# A nanobody at the helical face of ECT2

ECT2 is a guanine nucleotide exchange factor for Rho GTPases that takes part in cell division. The target was a portion of this protein from a jawed vertebrate.

Target sequence: MHHHHHHSSGRENLYFQGVPPFQDCILSFLGFSDEEKTNMEEMTEMQGGKYLPLGDERCTHLVVEENIVKDLPFEPSKKLYVVKQEWFWGSIQMDARAGETMYLYEKANTPE

The site was largely helical. One stretch presented the target's Glu35, Glu36, Asn39, Glu42, Met43 and Met46, and another presented Glu86, Trp89, Gly90, Ile92 and Gln93. Glu66 and Asp95 lay in loops. The binder was a nanobody that met this surface with its three CDR loops and part of its framework.

Starting nanobody, numbered sequentially rather than by an antibody scheme: EVQLVESGGGLVQAGGSLRLSCVASGIIVEITPLAWYRQPPGNERDWVATIYKGIIRYADSVKGRFTVSRDNAKNTLYLQMNSLEPEDTATYYCWDPSNKIWGQGTLVTVSS

Folding the sequences together gives this model.
Amino acid sequence: MHHHHHHSSGRENLYFQGVPPFQDCILSFLGFSDEEKTNMEEMTEMQGGKYLPLGDERCTHLVVEENIVKDLPFEPSKKLYVVKQEWFWGSIQMDARAGETMYLYEKANTPE
Amino acid sequence: EVQLVESGGGLVQAGGSLRLSCVASGIIVEITPLAWYRQPPGNERDWVATIYKGIIRYADSVKGRFTVSRDNAKNTLYLQMNSLEPEDTATYYCWDPSNKIWGQGTLVTVSS
Repeated sequence: MHHHHHHSSGRENLYFQGVPPFQDCILSFLGFSDEEKTNMEEMTEMQGGKYLPLGDERCTHLVVEENIVKDLPFEPSKKLYVVKQEWFWGSIQMDARAGETMYLYEKANTPE
Repeated sequence: EVQLVESGGGLVQAGGSLRLSCVASGIIVEITPLAWYRQPPGNERDWVATIYKGIIRYADSVKGRFTVSRDNAKNTLYLQMNSLEPEDTATYYCWDPSNKIWGQGTLVTVSS
């Protein structure tokens, strides 16, 4: 019989839900209107992630609207995932972080 | 195969109302991130609203006048447009960003 003094006994049966899609992700956005970007930033937080301004070196991902963005305004580091918005929305839909390599933003004639 | 089919567009006088429908197949509307966009004649597509489960966000230009809803039994997304203005004239599209699928669009013309 557990005492109620610490409220610990009931929590023994709780599961954490699955890992949120953007846990440990720090996103930035390029090629979206201000309203679109605000919506996506709020969704980022709801899905366990963080966001920072374009170009911040702490970002793990840059999410691009490929129909608007034809060139990046800076040279991304090799550690930055530059992904199409399908990665973002697809991760939300599947309730899990999608694999980035399936959604990489393509620069002209630079495969690999 | 994912398909989105919009309907309900037409000619309406300023101050009037219309309800647009987007019938989906190949996805479940209740759990899929979906959006409404519009493209005014001669202009780029503008974001109107996004819905994901119980979360709905609107562009400032339509907030308070437009309402997104859905009928899960019919797998259909709706856009109720009230207090229409000539600036609302556009082709309206339903959008599934996860699968990169646009509907064919439905034309709304608001006359003064």

All structures and binding effects described here were computed, not measured. Each variant was made from the running best and compared with it, and every mutation was in the binder.

## CDR3 and the target's Trp89

According to the model, P97S likely weakened binding severely. The binder's Pro97 had rested against the target's Trp89, and with serine the complex could not be placed reliably. Proline offers a nonpolar ring to an aromatic neighbour and also restrains its own loop, so either property may have been missed. Pro97 was retained.

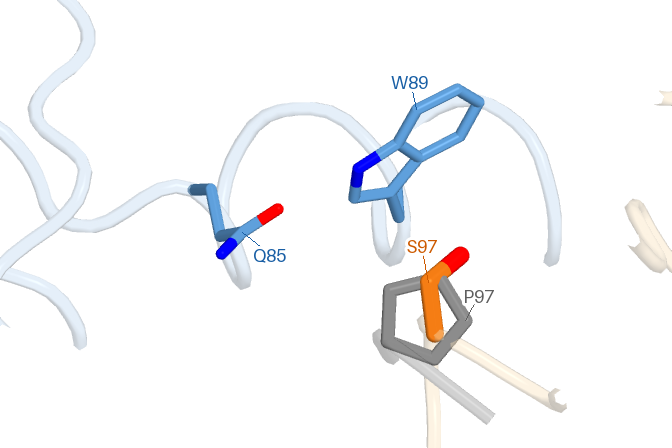
P97S near the target's Gln85 and Trp89, with the old side chain in gray, the new one in orange and target residues in blue. Here and below, any dashes link polar atoms that lie close in one sampled model; the text counts only contacts that most of the models share.

Binding was computed for S98V and came out stronger. The binder's Ser98 had touched the target's Trp89 and Gln93, hydrogen bonding to the backbone of the former and to the latter. Valine gave up these bonds but kept the packing and extended it to Gly90. Elsewhere, the binder's Thr50 lost its hydrogen bond to the target's Asn39. A compact nonpolar group apparently suited this spot better than a hydroxyl, perhaps because glycine leaves room for a close approach to the helix. This variant became the running best.

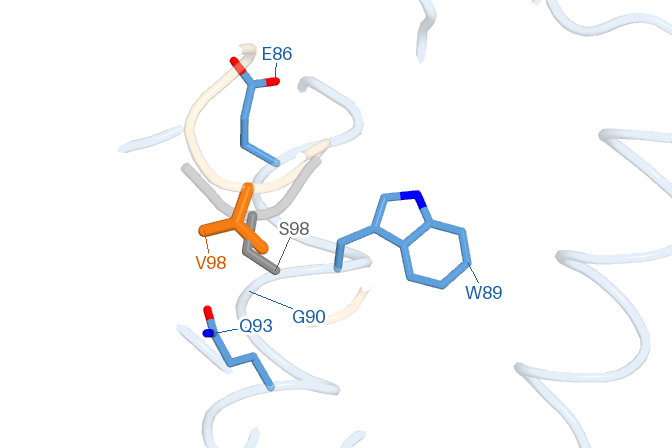
S98V with the target's Glu86, Trp89, Gly90 and Gln93.

## CDR2 across the two helical stretches

For Y52E, the prediction was a large loss of binding. The binder's Tyr52 had lain against the target's Ile92 and Gln93 and hydrogen bonded to the Ile92 backbone. Glutamate yielded no dependable model of the complex. A carboxylate is costly to strip of water and was plausibly a poor partner for this partly nonpolar patch, so tyrosine stayed.

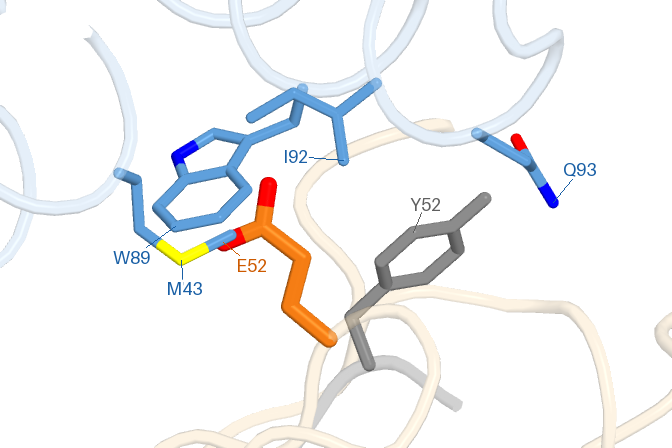
Y52E, laid onto the earlier design's pose, with the target's Met43, Trp89, Ile92 and Gln93.

The model suggested that A59I diminished binding. The binder's Ala59 had only grazed the target's Glu35, whereas isoleucine pressed against it. The binder's Ile55 also gained contact with the target's Met43, while its Arg57 stopped packing against Glu42. Placing hydrocarbon beside a charged group may have cost more than the added contact returned, and the mutation was dropped.

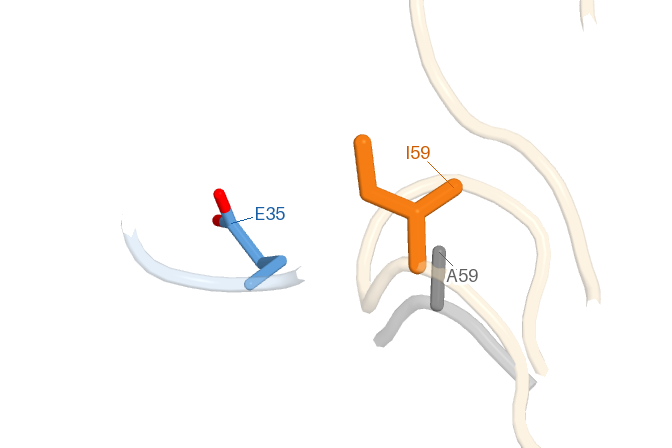
A59I beside the target's Glu35.

When R57H was evaluated, it hurt predicted binding. The binder's Arg57 had packed along the target's Asn39 and Glu42, with a hydrogen bond to Asn39 and a salt bridge to Glu42. Histidine preserved the Asn39 interactions and touched Met43, but lost Glu42. Being shorter and mostly uncharged, it was probably unable to replace the ion pair.

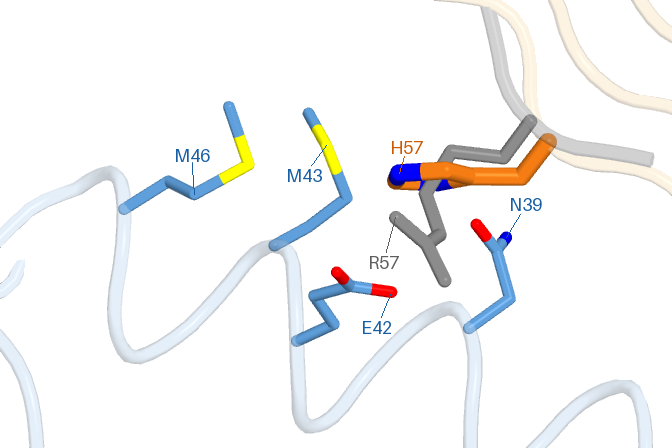
R57H with the target's Asn39, Glu42, Met43 and Met46.

The result for R57N was a decline in expected binding. Asparagine still lay against the target's Asn39, though without the hydrogen bond, and it formed a hydrogen bond to Glu42 in place of the salt bridge. A neutral link to the glutamate thus seemed to be worth less than a charged one. Arg57 remained in the running best.

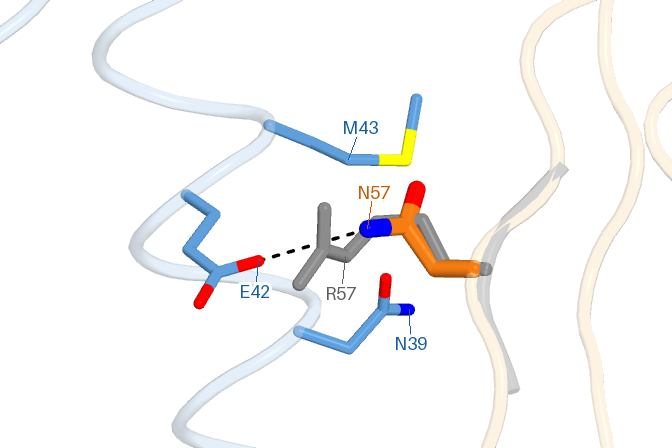
R57N with the target's Asn39, Glu42 and Met43.

## Around the target's Gly90, Ile92 and Gln93

In the model, V98W likely reduced binding sharply. The binder's Val98 had fitted against the target's Trp89, Gly90 and Gln93, but no trustworthy arrangement emerged with tryptophan. Read alongside serine and valine, this suggested a space that welcomed nonpolar atoms yet was too small for an indole. Valine was kept.

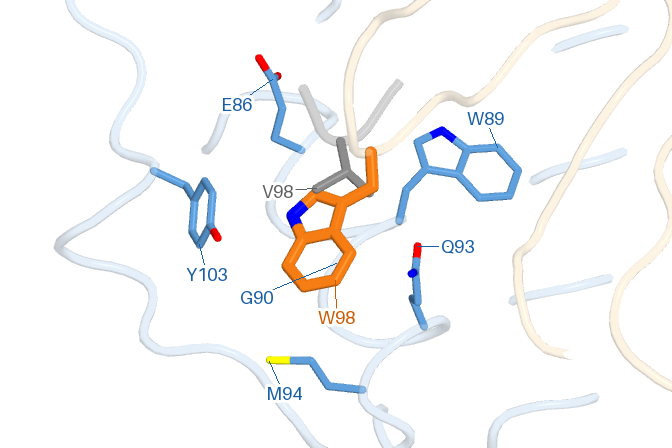
V98W with the target's Glu86, Trp89, Gly90, Gln93, Met94 and Tyr103.

Binding was modelled for T50I, which neither helped nor hurt appreciably. Threonine and isoleucine both contacted the target's Trp89. Each branches at the beta carbon, and that shared shape may have sufficed, since the binder's Thr50 had already lost its hydrogen bond to Asn39. The running best was unchanged.

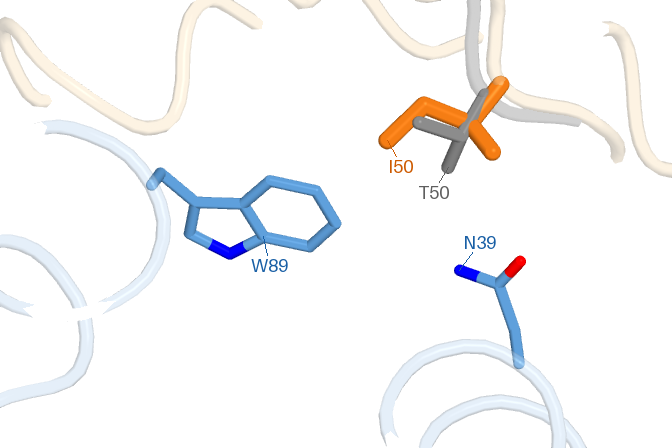
T50I with the target's Asn39 and Trp89.

The forecast for Y52R was that binding deteriorated greatly. Arginine replaced the tyrosine that had met the target's Ile92 and Gln93, and the model found no convincing bound position. Since both charges had now fared badly here, the patch seemed to call for an uncharged, largely nonpolar side chain, despite the site's many acidic residues. Tyr52 stayed.

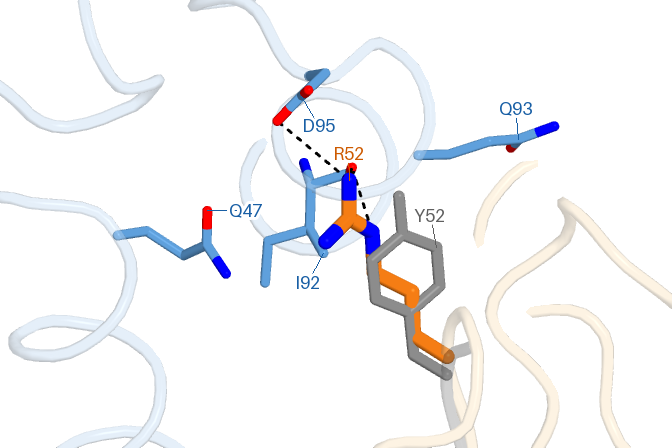
Y52R with the target's Gln47, Ile92, Gln93 and Asp95.

By the model's account, T32S had little effect on binding. The binder's Thr32, in CDR1, had made only marginal contact with the target's Gln93, and serine formed a hydrogen bond to it. Such a bond may merely replace one with water, which would explain why it brought no clear gain. The mutation was not carried forward.

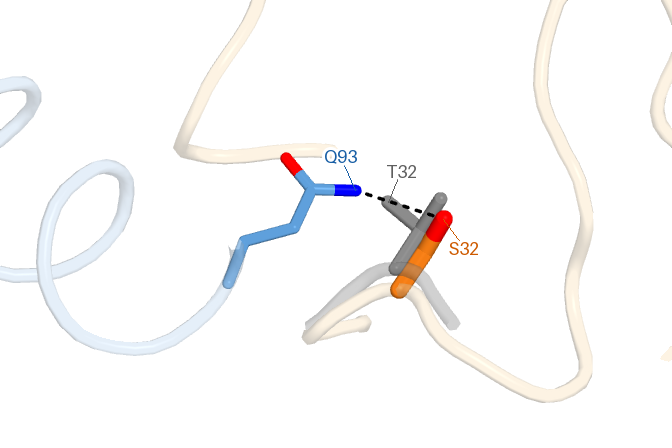
T32S beside the target's Gln93.

Y52I was assessed and strengthened predicted binding. Isoleucine gave up tyrosine's hydrogen bond to the target's Ile92 backbone and its contact with Gln93, and settled against Met43 and Ile92. The binder's Ile31 gained a backbone hydrogen bond to Gln93 and its Lys53 a salt bridge to Asp95, while Val98 lost contact with Gly90 and Gln93. An aliphatic side chain between two nonpolar target residues fitted the lesson of the charged variants, although the surrounding adjustments may also have contributed. Y52I joined S98V in the running best.

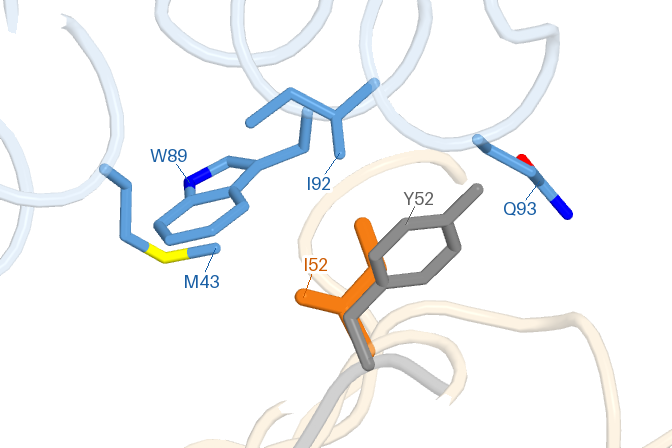
Y52I with the target's Met43, Trp89, Ile92 and Gln93.

## The target's methionines

With I55G, expected binding held about steady. The binder's Ile55 had covered the target's Met43 and Met46, whereas glycine made no lasting contact. The binder's Thr50 picked up Met43 and a hydrogen bond to Asn39, and Val98 regained Gly90, but the new bonds from Ile31 and Lys53 disappeared. These shifts may have balanced out, or the methionine contacts may have mattered little. Ile55 was left in place.

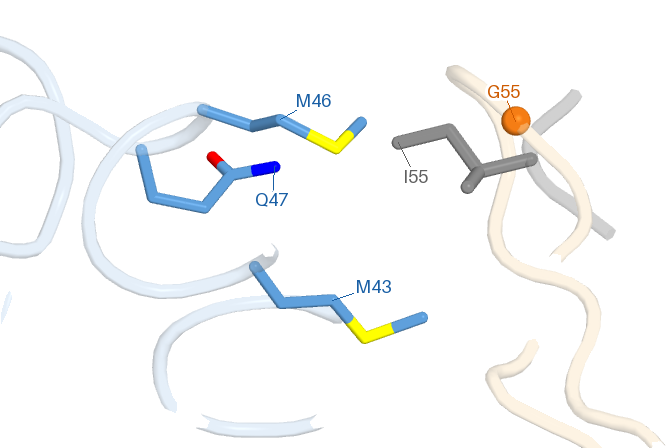
I55G with the target's Met43, Met46 and Gln47.

## CDR1 and CDR2 at Trp89, Gln93 and Glu42

The model indicated that P33V likely enhanced binding. Like proline, valine packed against the target's Trp89 and Gln93, and its backbone also hydrogen bonded to Gln93. The binder's Thr32 gained packing with Gln93 and Val98 with Gly90, while Ile31 lost its bond to Gln93 and Ile52 its contact with Met43. Replacing proline frees a backbone NH and relaxes the loop, which may have improved the fit without sacrificing nonpolar surface. The running best now carried P33V+Y52I+S98V.

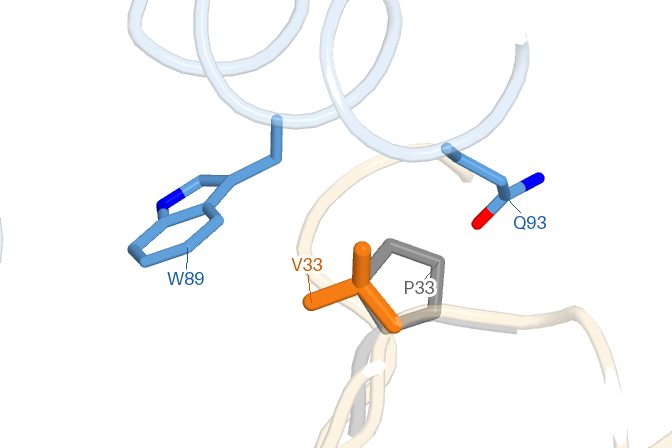
P33V with the target's Trp89 and Gln93.

R57H was evaluated on this new background and hurt predicted binding badly. The binder's Arg57 by then also reached the target's Met43. Histidine kept that contact and the hydrogen bond to Asn39, but lost the Glu42 salt bridge and the packing against Asn39 and Glu42. Met43 also exchanged the binder's Ile55 for Ile52 as a neighbour. The missing ion pair was again the likeliest cause, though the contacts did not clearly explain the larger penalty. Arginine stayed.

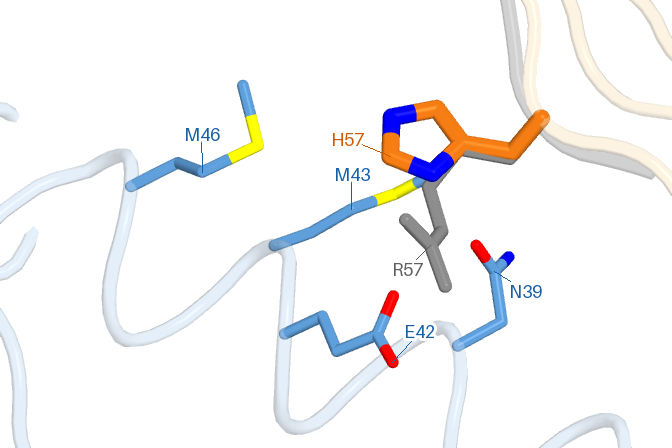
R57H with the target's Asn39, Glu42, Met43 and Met46.

For V33S, the computed outcome was a steep fall in binding. Serine retained the backbone hydrogen bond to the target's Gln93 but no longer packed against Trp89 or Gln93, and the binder's Thr32 lost its Gln93 packing too. The backbone bond alone was evidently insufficient, and the nonpolar bulk common to proline and valine appeared essential. Val33 was retained.

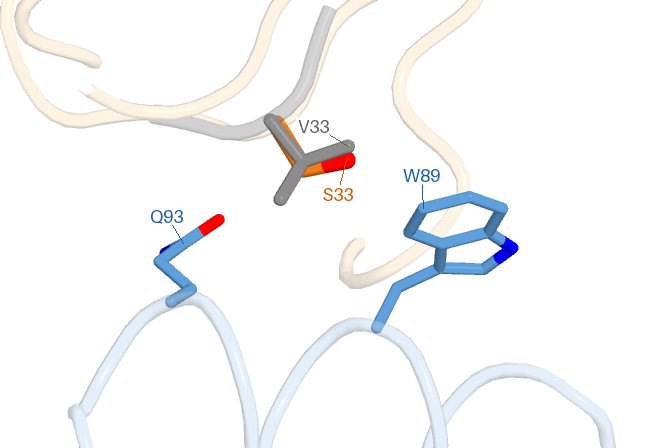
V33S with the target's Trp89 and Gln93.

Judging from the model, R57Y greatly diminished binding. Tyrosine spread over the target's Asn39, Met43 and Met46 but made neither the hydrogen bond to Asn39 nor the salt bridge to Glu42. The binder's Ile55 lost both methionines, while Thr50 and Ile52 gained Met43. As with histidine and asparagine, other contacts seemed unable to compensate for the charge, and Arg57 was kept.

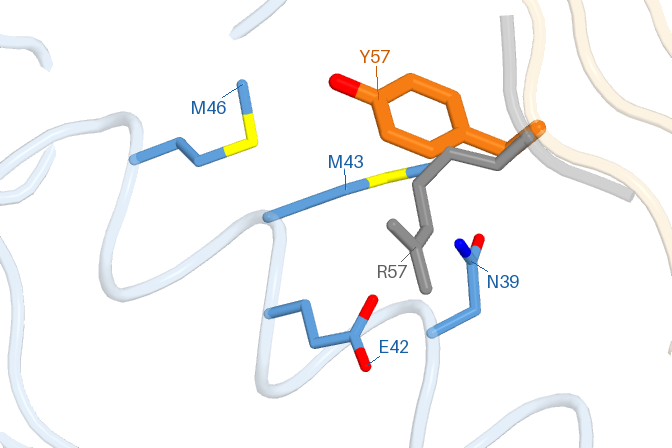
R57Y with the target's Asn39, Glu42, Met43 and Met46.

Binding was calculated for K53S and came out weaker. The binder's Lys53 had hydrogen bonded to the backbone of the target's Gln93, and serine held no consistent contact. It was probably too short to bridge the gap, and it also removed a positive charge from the neighbourhood of Asp95. Lysine stayed.

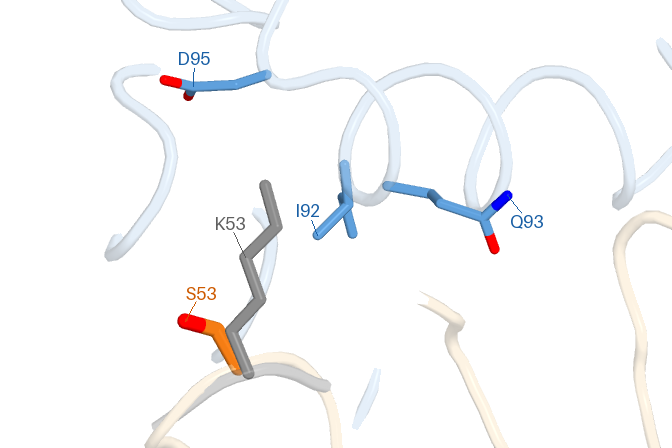
K53S with the target's Ile92, Gln93 and Asp95.

## The assembled interface

The best design overall was P33V+Y52I+S98V. It was predicted to bind far better than the starting nanobody, and its interface was modelled with confidence.

Final sequence: EVQLVESGGGLVQAGGSLRLSCVASGIIVEITVLAWYRQPPGNERDWVATIIKGIIRYADSVKGRFTVSRDNAKNTLYLQMNSLEPEDTATYYCWDPVNKIWGQGTLVTVSS

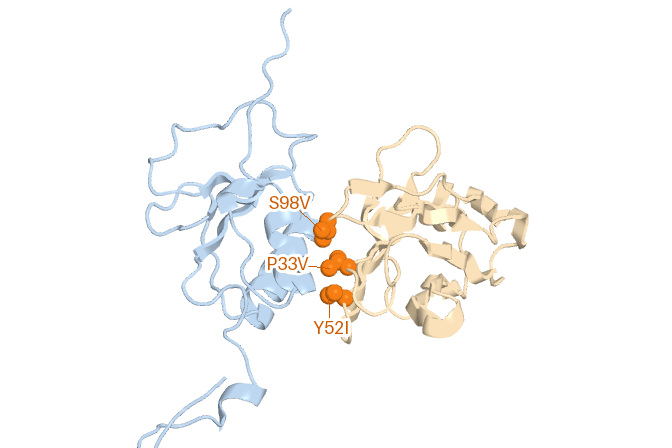
The final complex, with the target in pale blue, the binder in pale orange and the side chains that differ from the start as orange spheres.

## What ECT2 asks of a binder

The predictions favored compact nonpolar side chains around the target's Trp89, Gly90, Ile92 and Gln93: valine at binder positions 33 and 98, isoleucine at 52 and proline at 97. They disfavored serine at 33, 97 and 98, either charge at 52, and the bulk of tryptophan at 98.

Around this core they favored long, basic side chains. The binder's Arg57 paired with the target's Glu42 and outperformed every replacement tried, while Lys53 reached the Gln93 backbone. The binder's Lys100 formed salt bridges with Glu66 and Glu86, and its Tyr37, Trp47 and Asp60 met the Glu35 to Asn39 stretch, but these were never mutated and their worth remained untested.

Binder positions 32, 50 and 55 tolerated the substitutions tried, whereas alanine was preferred to isoleucine at 59, beside the target's Glu35. Overall, the predictions favored a closely fitted nonpolar core flanked by well-placed positive charge, and an added contact or hydrogen bond was no guarantee of improvement.